The starting design is a helical minibinder of 89 residues that rests its second and third helices against the target, an antitoxin SocA-like Panacea domain-containing protein from Eubacteriales. All structures and binding effects described here are computational predictions, with no experimental measurements behind them.

Target sequence: MIYKIANAMLTFDSISRPKLQKLCYYAYAWYITFFGERLVSQLFMAGEQGPICLELEAKYQEFEQEPIPKIGKKLSEIIPDVELREFLKAIYDAHGELTDEQLETMACMEDPWINARNREGELSCIYVDEEIIEWQTAKVLRELKSENIYSIYNI

Starting binder sequence: SKKEKAEEILKGMIGALDPKEEAQIKVLERQIDFLEEVDEIVEEEPDPERRKRILKNGLKYILSIVRRLYRRLGPKLEKYYEEFKKVVQ

A model of the two together, with the target as the first chain:
Amino acid sequence: MIYKIANAMLTFDSISRPKLQKLCYYAYAWYITFFGERLVSQLFMAGEQGPICLELEAKYQEFEQEPIPKIGKKLSEIIPDVELREFLKAIYDAHGELTDEQLETMACMEDPWINARNREGELSCIYVDEEIIEWQTAKVLRELKSENIYSIYNI
Amino acid sequence: SKKEKAEEILKGMIGALDPKEEAQIKVLERQIDFLEEVDEIVEEEPDPERRKRILKNGLKYILSIVRRLYRRLGPKLEKYYEEFKKVVQ
């Protein structure tokens, strides 16, 4: 499933490996916040440079510092479900304009990442779904209070 | 009030769901809690025009979630979705 989400993002543009990780992470984070269900069964870990899915890292290992090429297929060929397509497009519209460096800064300032990095034991560096939901919801409230509502309505 | 009407609609949606739809029920319950948080922000805002904008934007966020649930779960949520759109206007 995670590979389908990554391929969906790549229909929009060519994407660097670390940026693809963040886009897939934010798709996961907003999906569980909106629907209460996991978008994918693969885990996200809090890497030093932001969220990372090891399956994605392994899949695109050959591209080192080069952007992964844009996929020439239509999004509908990769994601047949209309609701999921609209959701993924909204995620890309909300986050895809940011650079990898901006997404890294954003993700590493968020409580789910910070808590995972500080956690000890077997769950060290593993994102916790309830923390993601709490953070994403609090982010919406902060944006409402400051009137910095840029793209959450497209989701 | 718009807040009271929105809350009534969300509770109606929860009542329309099958008890087995636990994830969707929890999502809707979180929107009721979110609406309370929005109301608290609005109550603290002294500028009447900002109060209106903050409330409307909070309701638009909930509407996006309501719309996606309606599209997934179909006709049983249609009247609640249509009513919620009117509240947001």

Binder V27, Y61, I65 and R68 gather around target F34 and F35, while binder F34 lies against target V140, L141 and L144. Arginines on helix 3 pair with target E37, E83, E86 and E147. Below, residues belong to the binder unless marked as the target's. Each mutant is made from, and compared with, the current lead, initially the starting design.

R72K changes a helix 3 arginine that packs against target F35 and forms a salt bridge with target E37. Predicted binding is essentially unchanged, and the starting design stays the lead. Lysine loses the packing but keeps the bridge, so a positive charge may be enough here.

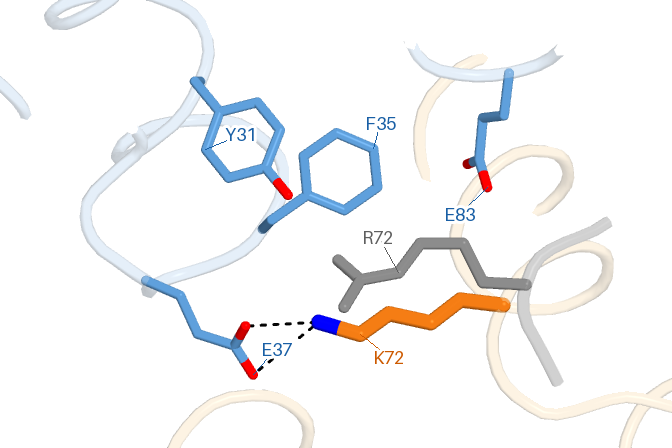
R72K beside target Y31, F35, E37 and E83, with the old side chain gray, the new one orange and target residues blue. Only one of the repeated predictions is pictured each time, with dashes for its possible hydrogen bonds; the text goes by what most predictions agree on, which may be fewer bonds.

N57L, R68F and R71L come together on helix 3. N57 touches target I149, R68 lies on target F35, F87 and I155, and R71 pairs with target E83. The modelled interface improves, and this mutant becomes the current lead. F68 nestles among target Y31, F34, F35 and F87, L57 adds contact with target E147, and L71 packs on target E83 without a salt bridge. Burying a phenyl ring among aromatics plausibly helps, though this mutant alone cannot divide the credit.

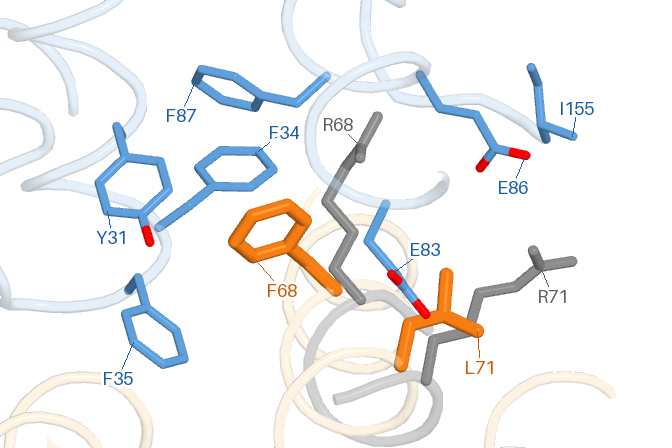
R68F and R71L with target Y31, F34, F35, E83, E86, F87 and I155.

The next mutant combines K26R, K60E and S64K. Neither lysine has a steady partner, while S64 touches target F34 and Y153 and hydrogen-bonds to the latter's backbone. By the model, it is about as likely to bind, and the lead stands. K64 keeps those contacts and reaches target I155, while R26 and E60 remain unengaged, probably too peripheral to matter.

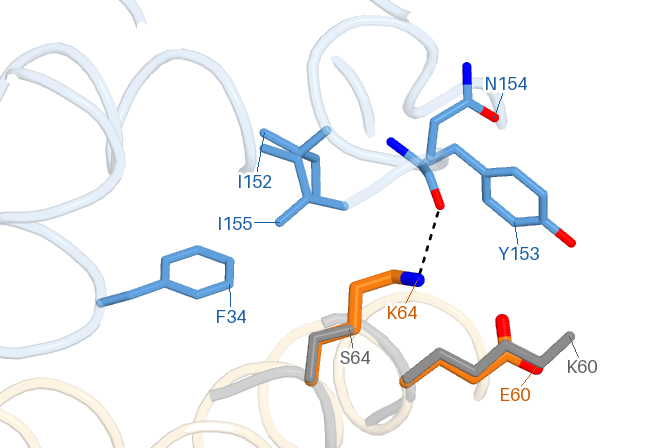
S64K and K60E near target F34, I152, Y153, N154 and I155.

V27Y, I41M and I65R enlarge three residues: V27 on target F34 and F35, I41 on target K145, and I65 on target F34. Expected affinity holds steady, so none is kept. Y27 and R65 hydrogen-bond to the target backbone and M41 reaches target L141, but A23 and Q24 lose contacts with target G36 and F35. Gains and losses may cancel.

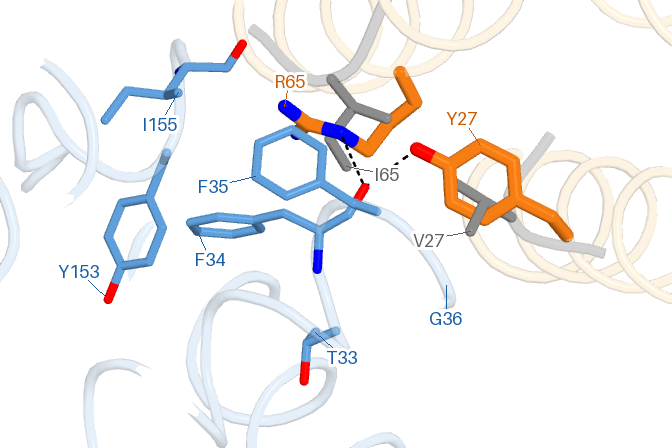
V27Y and I65R with target T33, F34, F35, G36, Y153 and I155.

R72M replaces an arginine that, in the current lead, hydrogen-bonds to target Y31, packs on target F35 and pairs with target D81. This is predicted to impair binding severely and is dropped. Methionine retains only the packing. Since lysine was tolerated in the starting design, the likely requirement is a positive charge facing this acidic region.

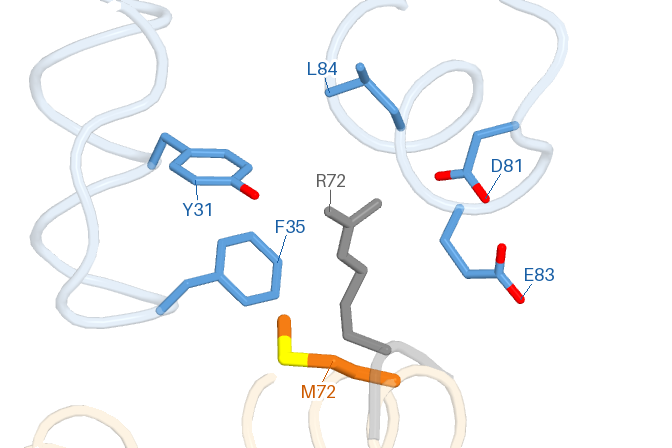
R72M among target Y31, F35, D81, E83 and L84.

S64A removes the hydroxyl from the serine touching target F34 and Y153. The modelled interface is neither better nor worse, and the lead is retained. Alanine touches only target F34, suggesting that the hydrogen bond to the backbone of target Y153 is dispensable.

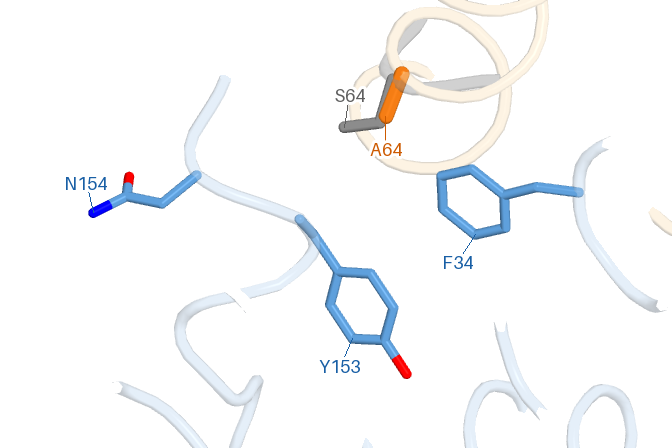
S64A beside target F34, Y153 and N154.

R53L, R67E and L73V alter the salt-bridge partners of target E147 and E86, respectively, and a leucine on target F35. The mutant is much less likely to bind, by the model, and is discarded. None of the new residues holds a steady contact. Losing the bridges and placing a glutamate near target E86 could both hurt, but the effects cannot be separated.

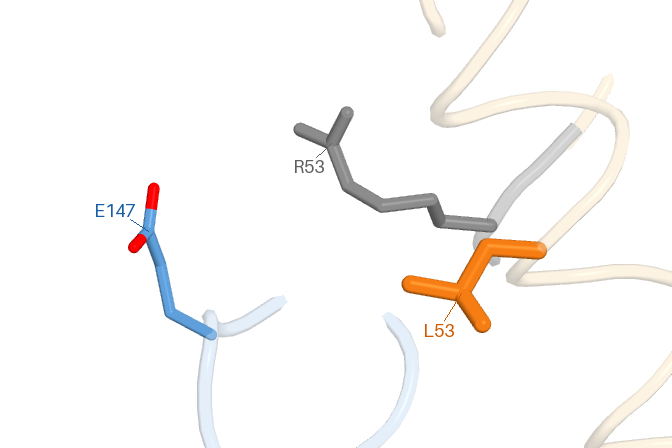
R53L near target E147.

R50V shortens a helix 3 arginine that hydrogen-bonds to the backbone of target K145 and pairs with target E147. The substitution is expected to reduce affinity, so R50 stays. Valine only grazes target E147, and R53 stops packing there too. Reach and positive charge both appear useful at this end of the interface.

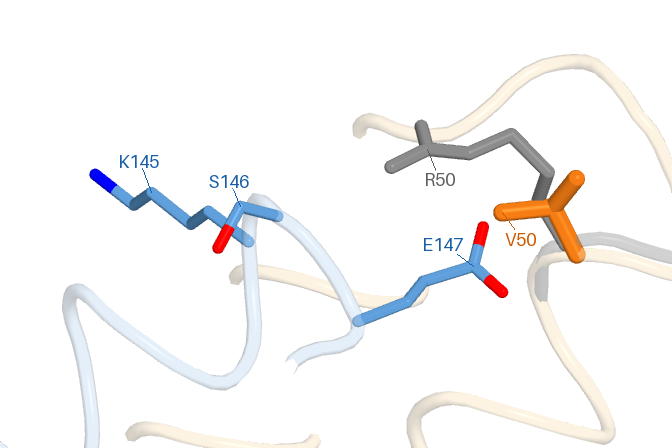
R50V with target K145, S146 and E147.

F68R restores the original arginine in place of the ring that sits among target Y31, F34, F35 and F87. The modelled interface deteriorates, and F68 is retained. Arginine still touches the target's phenylalanines but misses target Y31, and Q24 lets go of target F35. This isolates F68 as a contributor to the earlier gain, probably because an aromatic pocket accommodates a ring better than a charge.

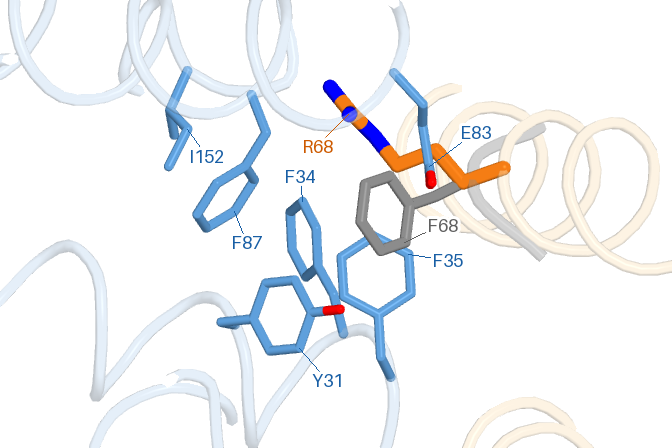
F68R with target Y31, F34, F35, E83, F87 and I152.

E37F, R50D and Y81L change a glutamate resting on target L141, the arginine at target K145 and E147, and a helix 4 tyrosine with no steady target contact. By the model, binding becomes far less likely, and the lead is unchanged. No reliable pose emerges, so new contacts cannot be described. Repulsion between D50 and target E147 is one possible cause.

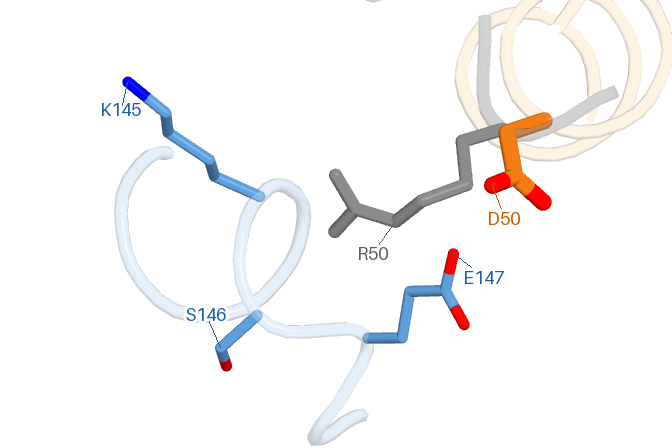
R50D with target K145, S146 and E147.

R67Y exchanges the helix 3 arginine that forms a salt bridge with target E86. It is predicted to improve binding and joins the current lead. Tyrosine hydrogen-bonds to target E86 and packs against both that residue and target I155. Nearby, F68 trades target Y31 for E86, and R72 switches from target D81 to E37 and E83. The ring seems to add buried surface while its hydroxyl preserves a polar link.

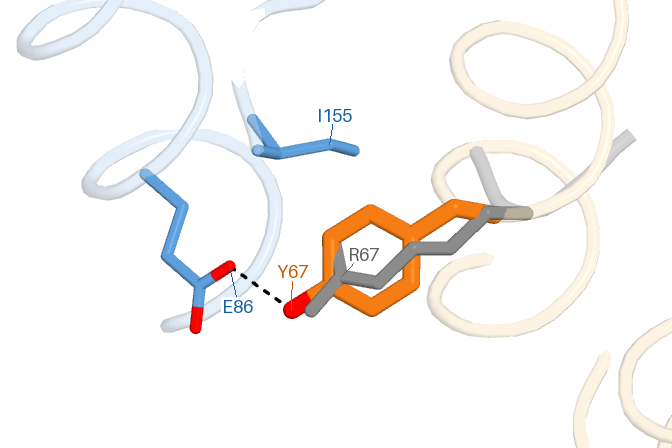
R67Y beside target E86 and I155.

E37F returns, now with G58I and K60D. E37 packs on target L141, while G58 and K60 merely brush target L144 and Y153, respectively. The combination is expected to reduce affinity and is set aside. F37 stays on target L141 and I58 packs on target L144, but D60 has no partner, and I41, R50 and R53 lose contacts at target K145 and E147. The added bulk may nudge the helices away from that end.

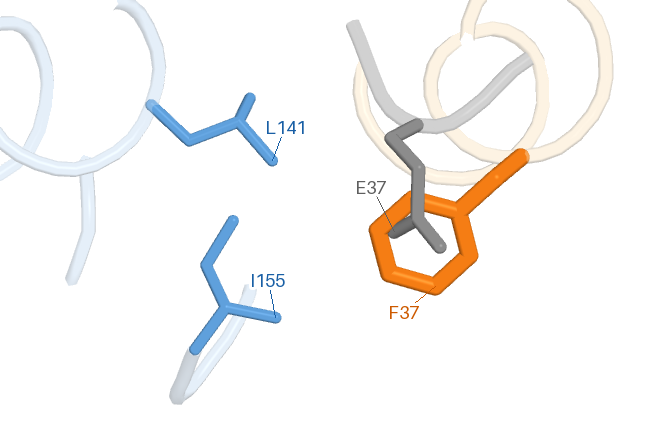
E37F with target L141 and I155.

F34W, Y61I and I65Y rework the center, where binder F34 covers target V140 and L141, Y61 touches target W30, F34, V140 and Y153, and I65 meets target F34. The modelled interface deteriorates sharply, and all three are rejected. W34 extends to target T137 and L144 and Y65 to target T33, but I61 loses target W30 and F34 while gaining L144 and I149. Losing the central tyrosine's aromatic packing may outweigh the additions.

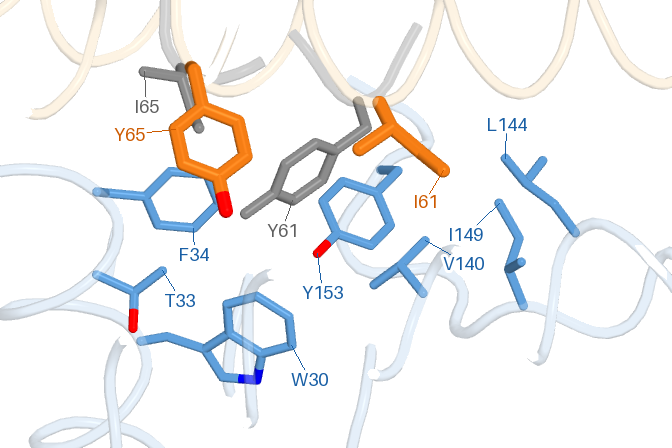
Y61I and I65Y with target W30, T33, F34, V140, L144, I149 and Y153.

Q24F, F34V and L57K replace a glutamine hydrogen-bonded to target E37 and the backbone of target F35, the ring on target V140 and L141, and a leucine on target E147 and I149. A large loss of binding is predicted, so the lead stands. F24 packs against the glutamine's partners without hydrogen bonds, while V34 and K57 hardly reach the target. Thinner hydrophobic packing and lost polar bonds probably share the blame.

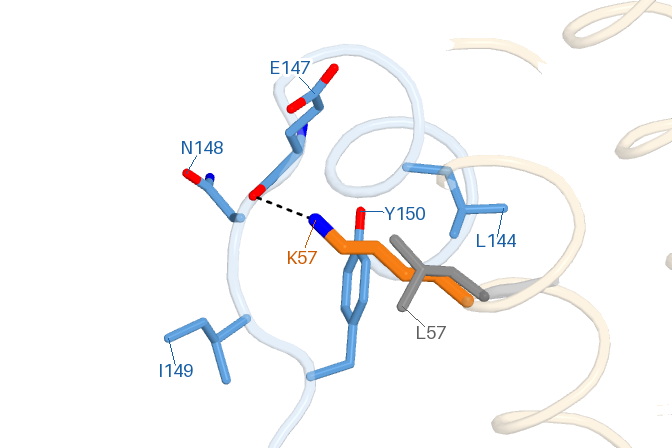
L57K near target L144, E147, N148, I149 and Y150.

In the mutant with R30N, E37D and L69F, the original residues pack on target I133, L141 and F35, respectively. It is much less likely to bind, by the model, and is not kept. N30 scarcely meets target I133, while D37 and F69 keep their partners. Y61 loses target Y153 and R72 its bridge to target E83, hinting that the shorter N30 or bulkier F69 disturbs the fit.

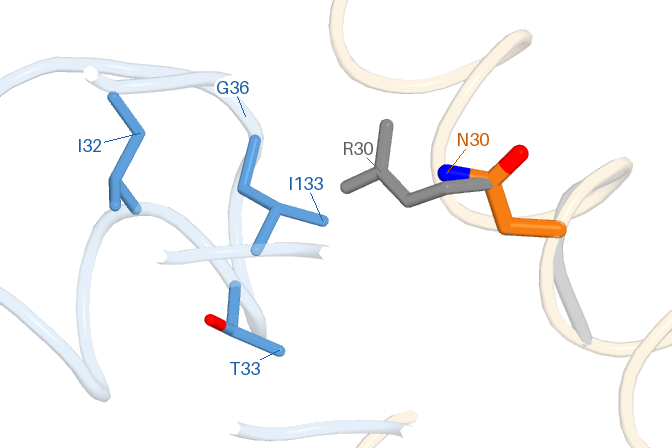
R30N with target I32, T33, G36 and I133.

Y67T shrinks the tyrosine that engages target E86 and I155. This is expected to reduce affinity greatly, and Y67 remains. Threonine makes no steady contact, and neighboring F68 slips off target F34, E86 and F87. A hydroxyl alone seems insufficient: the side chain apparently must reach target E86, as arginine and tyrosine do.

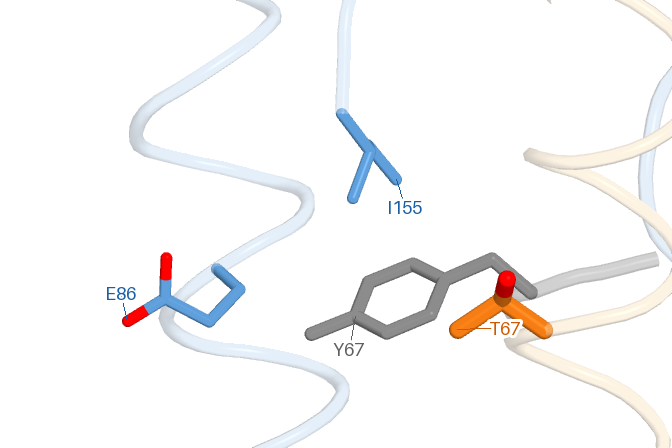
Y67T beside target E86 and I155.

A23Y, I41V and K60I change an alanine against target G36, an isoleucine on target K145 and the lysine skimming target Y153. The modelled interface deteriorates badly, leaving the lead in place. Y23 moves onto target F35 and E37, V41 adds target L141, and I60 packs on target Y153. However, Q24 loses its hydrogen bonds and V27 leaves target F34, so the tyrosine may be crowding this end of helix 2.

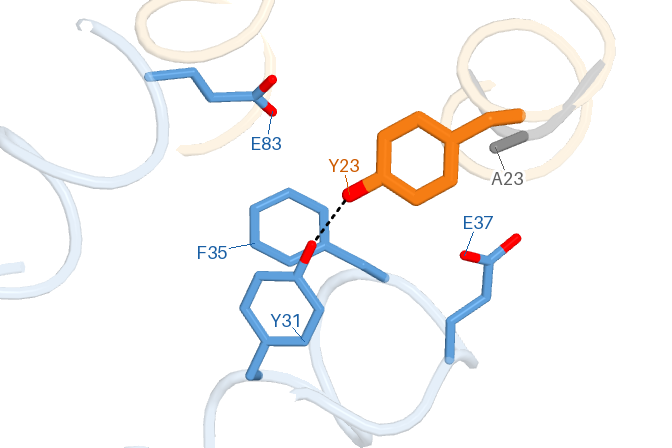
A23Y with target Y31, F35, E37 and E83, with the old binder overlaid on the new pose.

E37D, on its own, shortens the helix 2 glutamate resting on target L141. Predicted binding is about the same, and E37 is retained. Aspartate keeps the contact, which suggests that the earlier loss with this substitution came mainly from R30N, L69F or both.

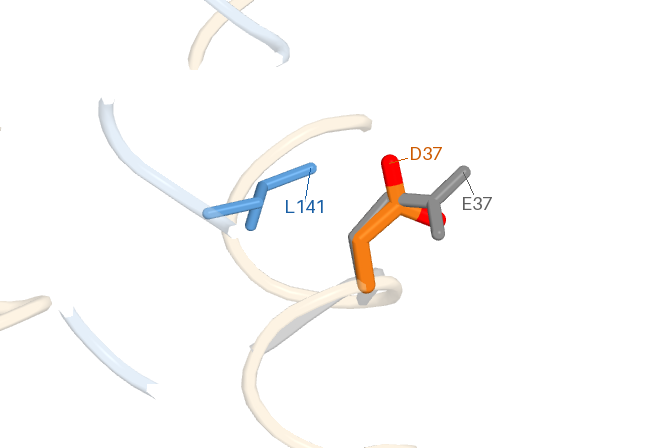
E37D beside target L141.

The best design overall carries N57L, R67Y, R68F and R71L. Its interface is modelled with confidence, and by the model it is far more likely to bind than the starting design.

Final binder sequence: SKKEKAEEILKGMIGALDPKEEAQIKVLERQIDFLEEVDEIVEEEPDPERRKRILKLGLKYILSIVYFLYLRLGPKLEKYYEEFKKVVQ

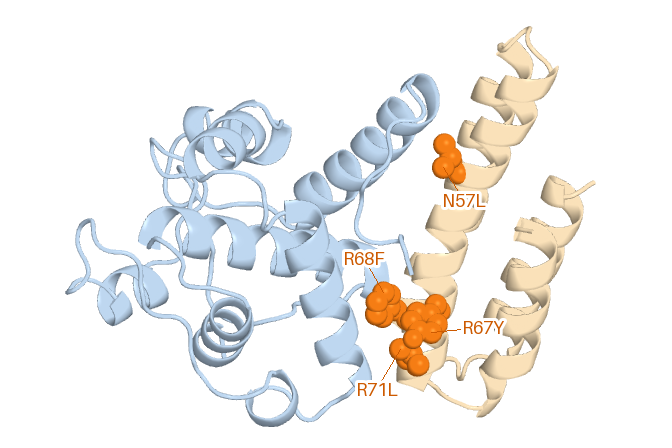
The final complex, with the target pale blue, the binder pale orange and side chains that differ from the start as orange spheres.

The predictions favor a binder with an aromatic center and positive charges on its flanks. Single substitutions give the clearest support to phenylalanine at 68 against target F34, F35 and F87, tyrosine at 67 against target E86 and I155, arginine at 50 for target K145 and E147, and a positive residue at 72 near target E37 and E83. Combined substitutions suggest, less firmly, keeping binder F34, L57 and Y61 for packing, R53 for charge pairing, Q24 for hydrogen bonding and a small residue at 23. Position 64 tolerates variety, and 37 accepts either acid. The predictions discourage short side chains at 50 and 67, a charge at 68, loss of the charge at 72 and, probably, acids facing the target's glutamates. Added bulk that makes new contacts while displacing established ones brings no predicted benefit.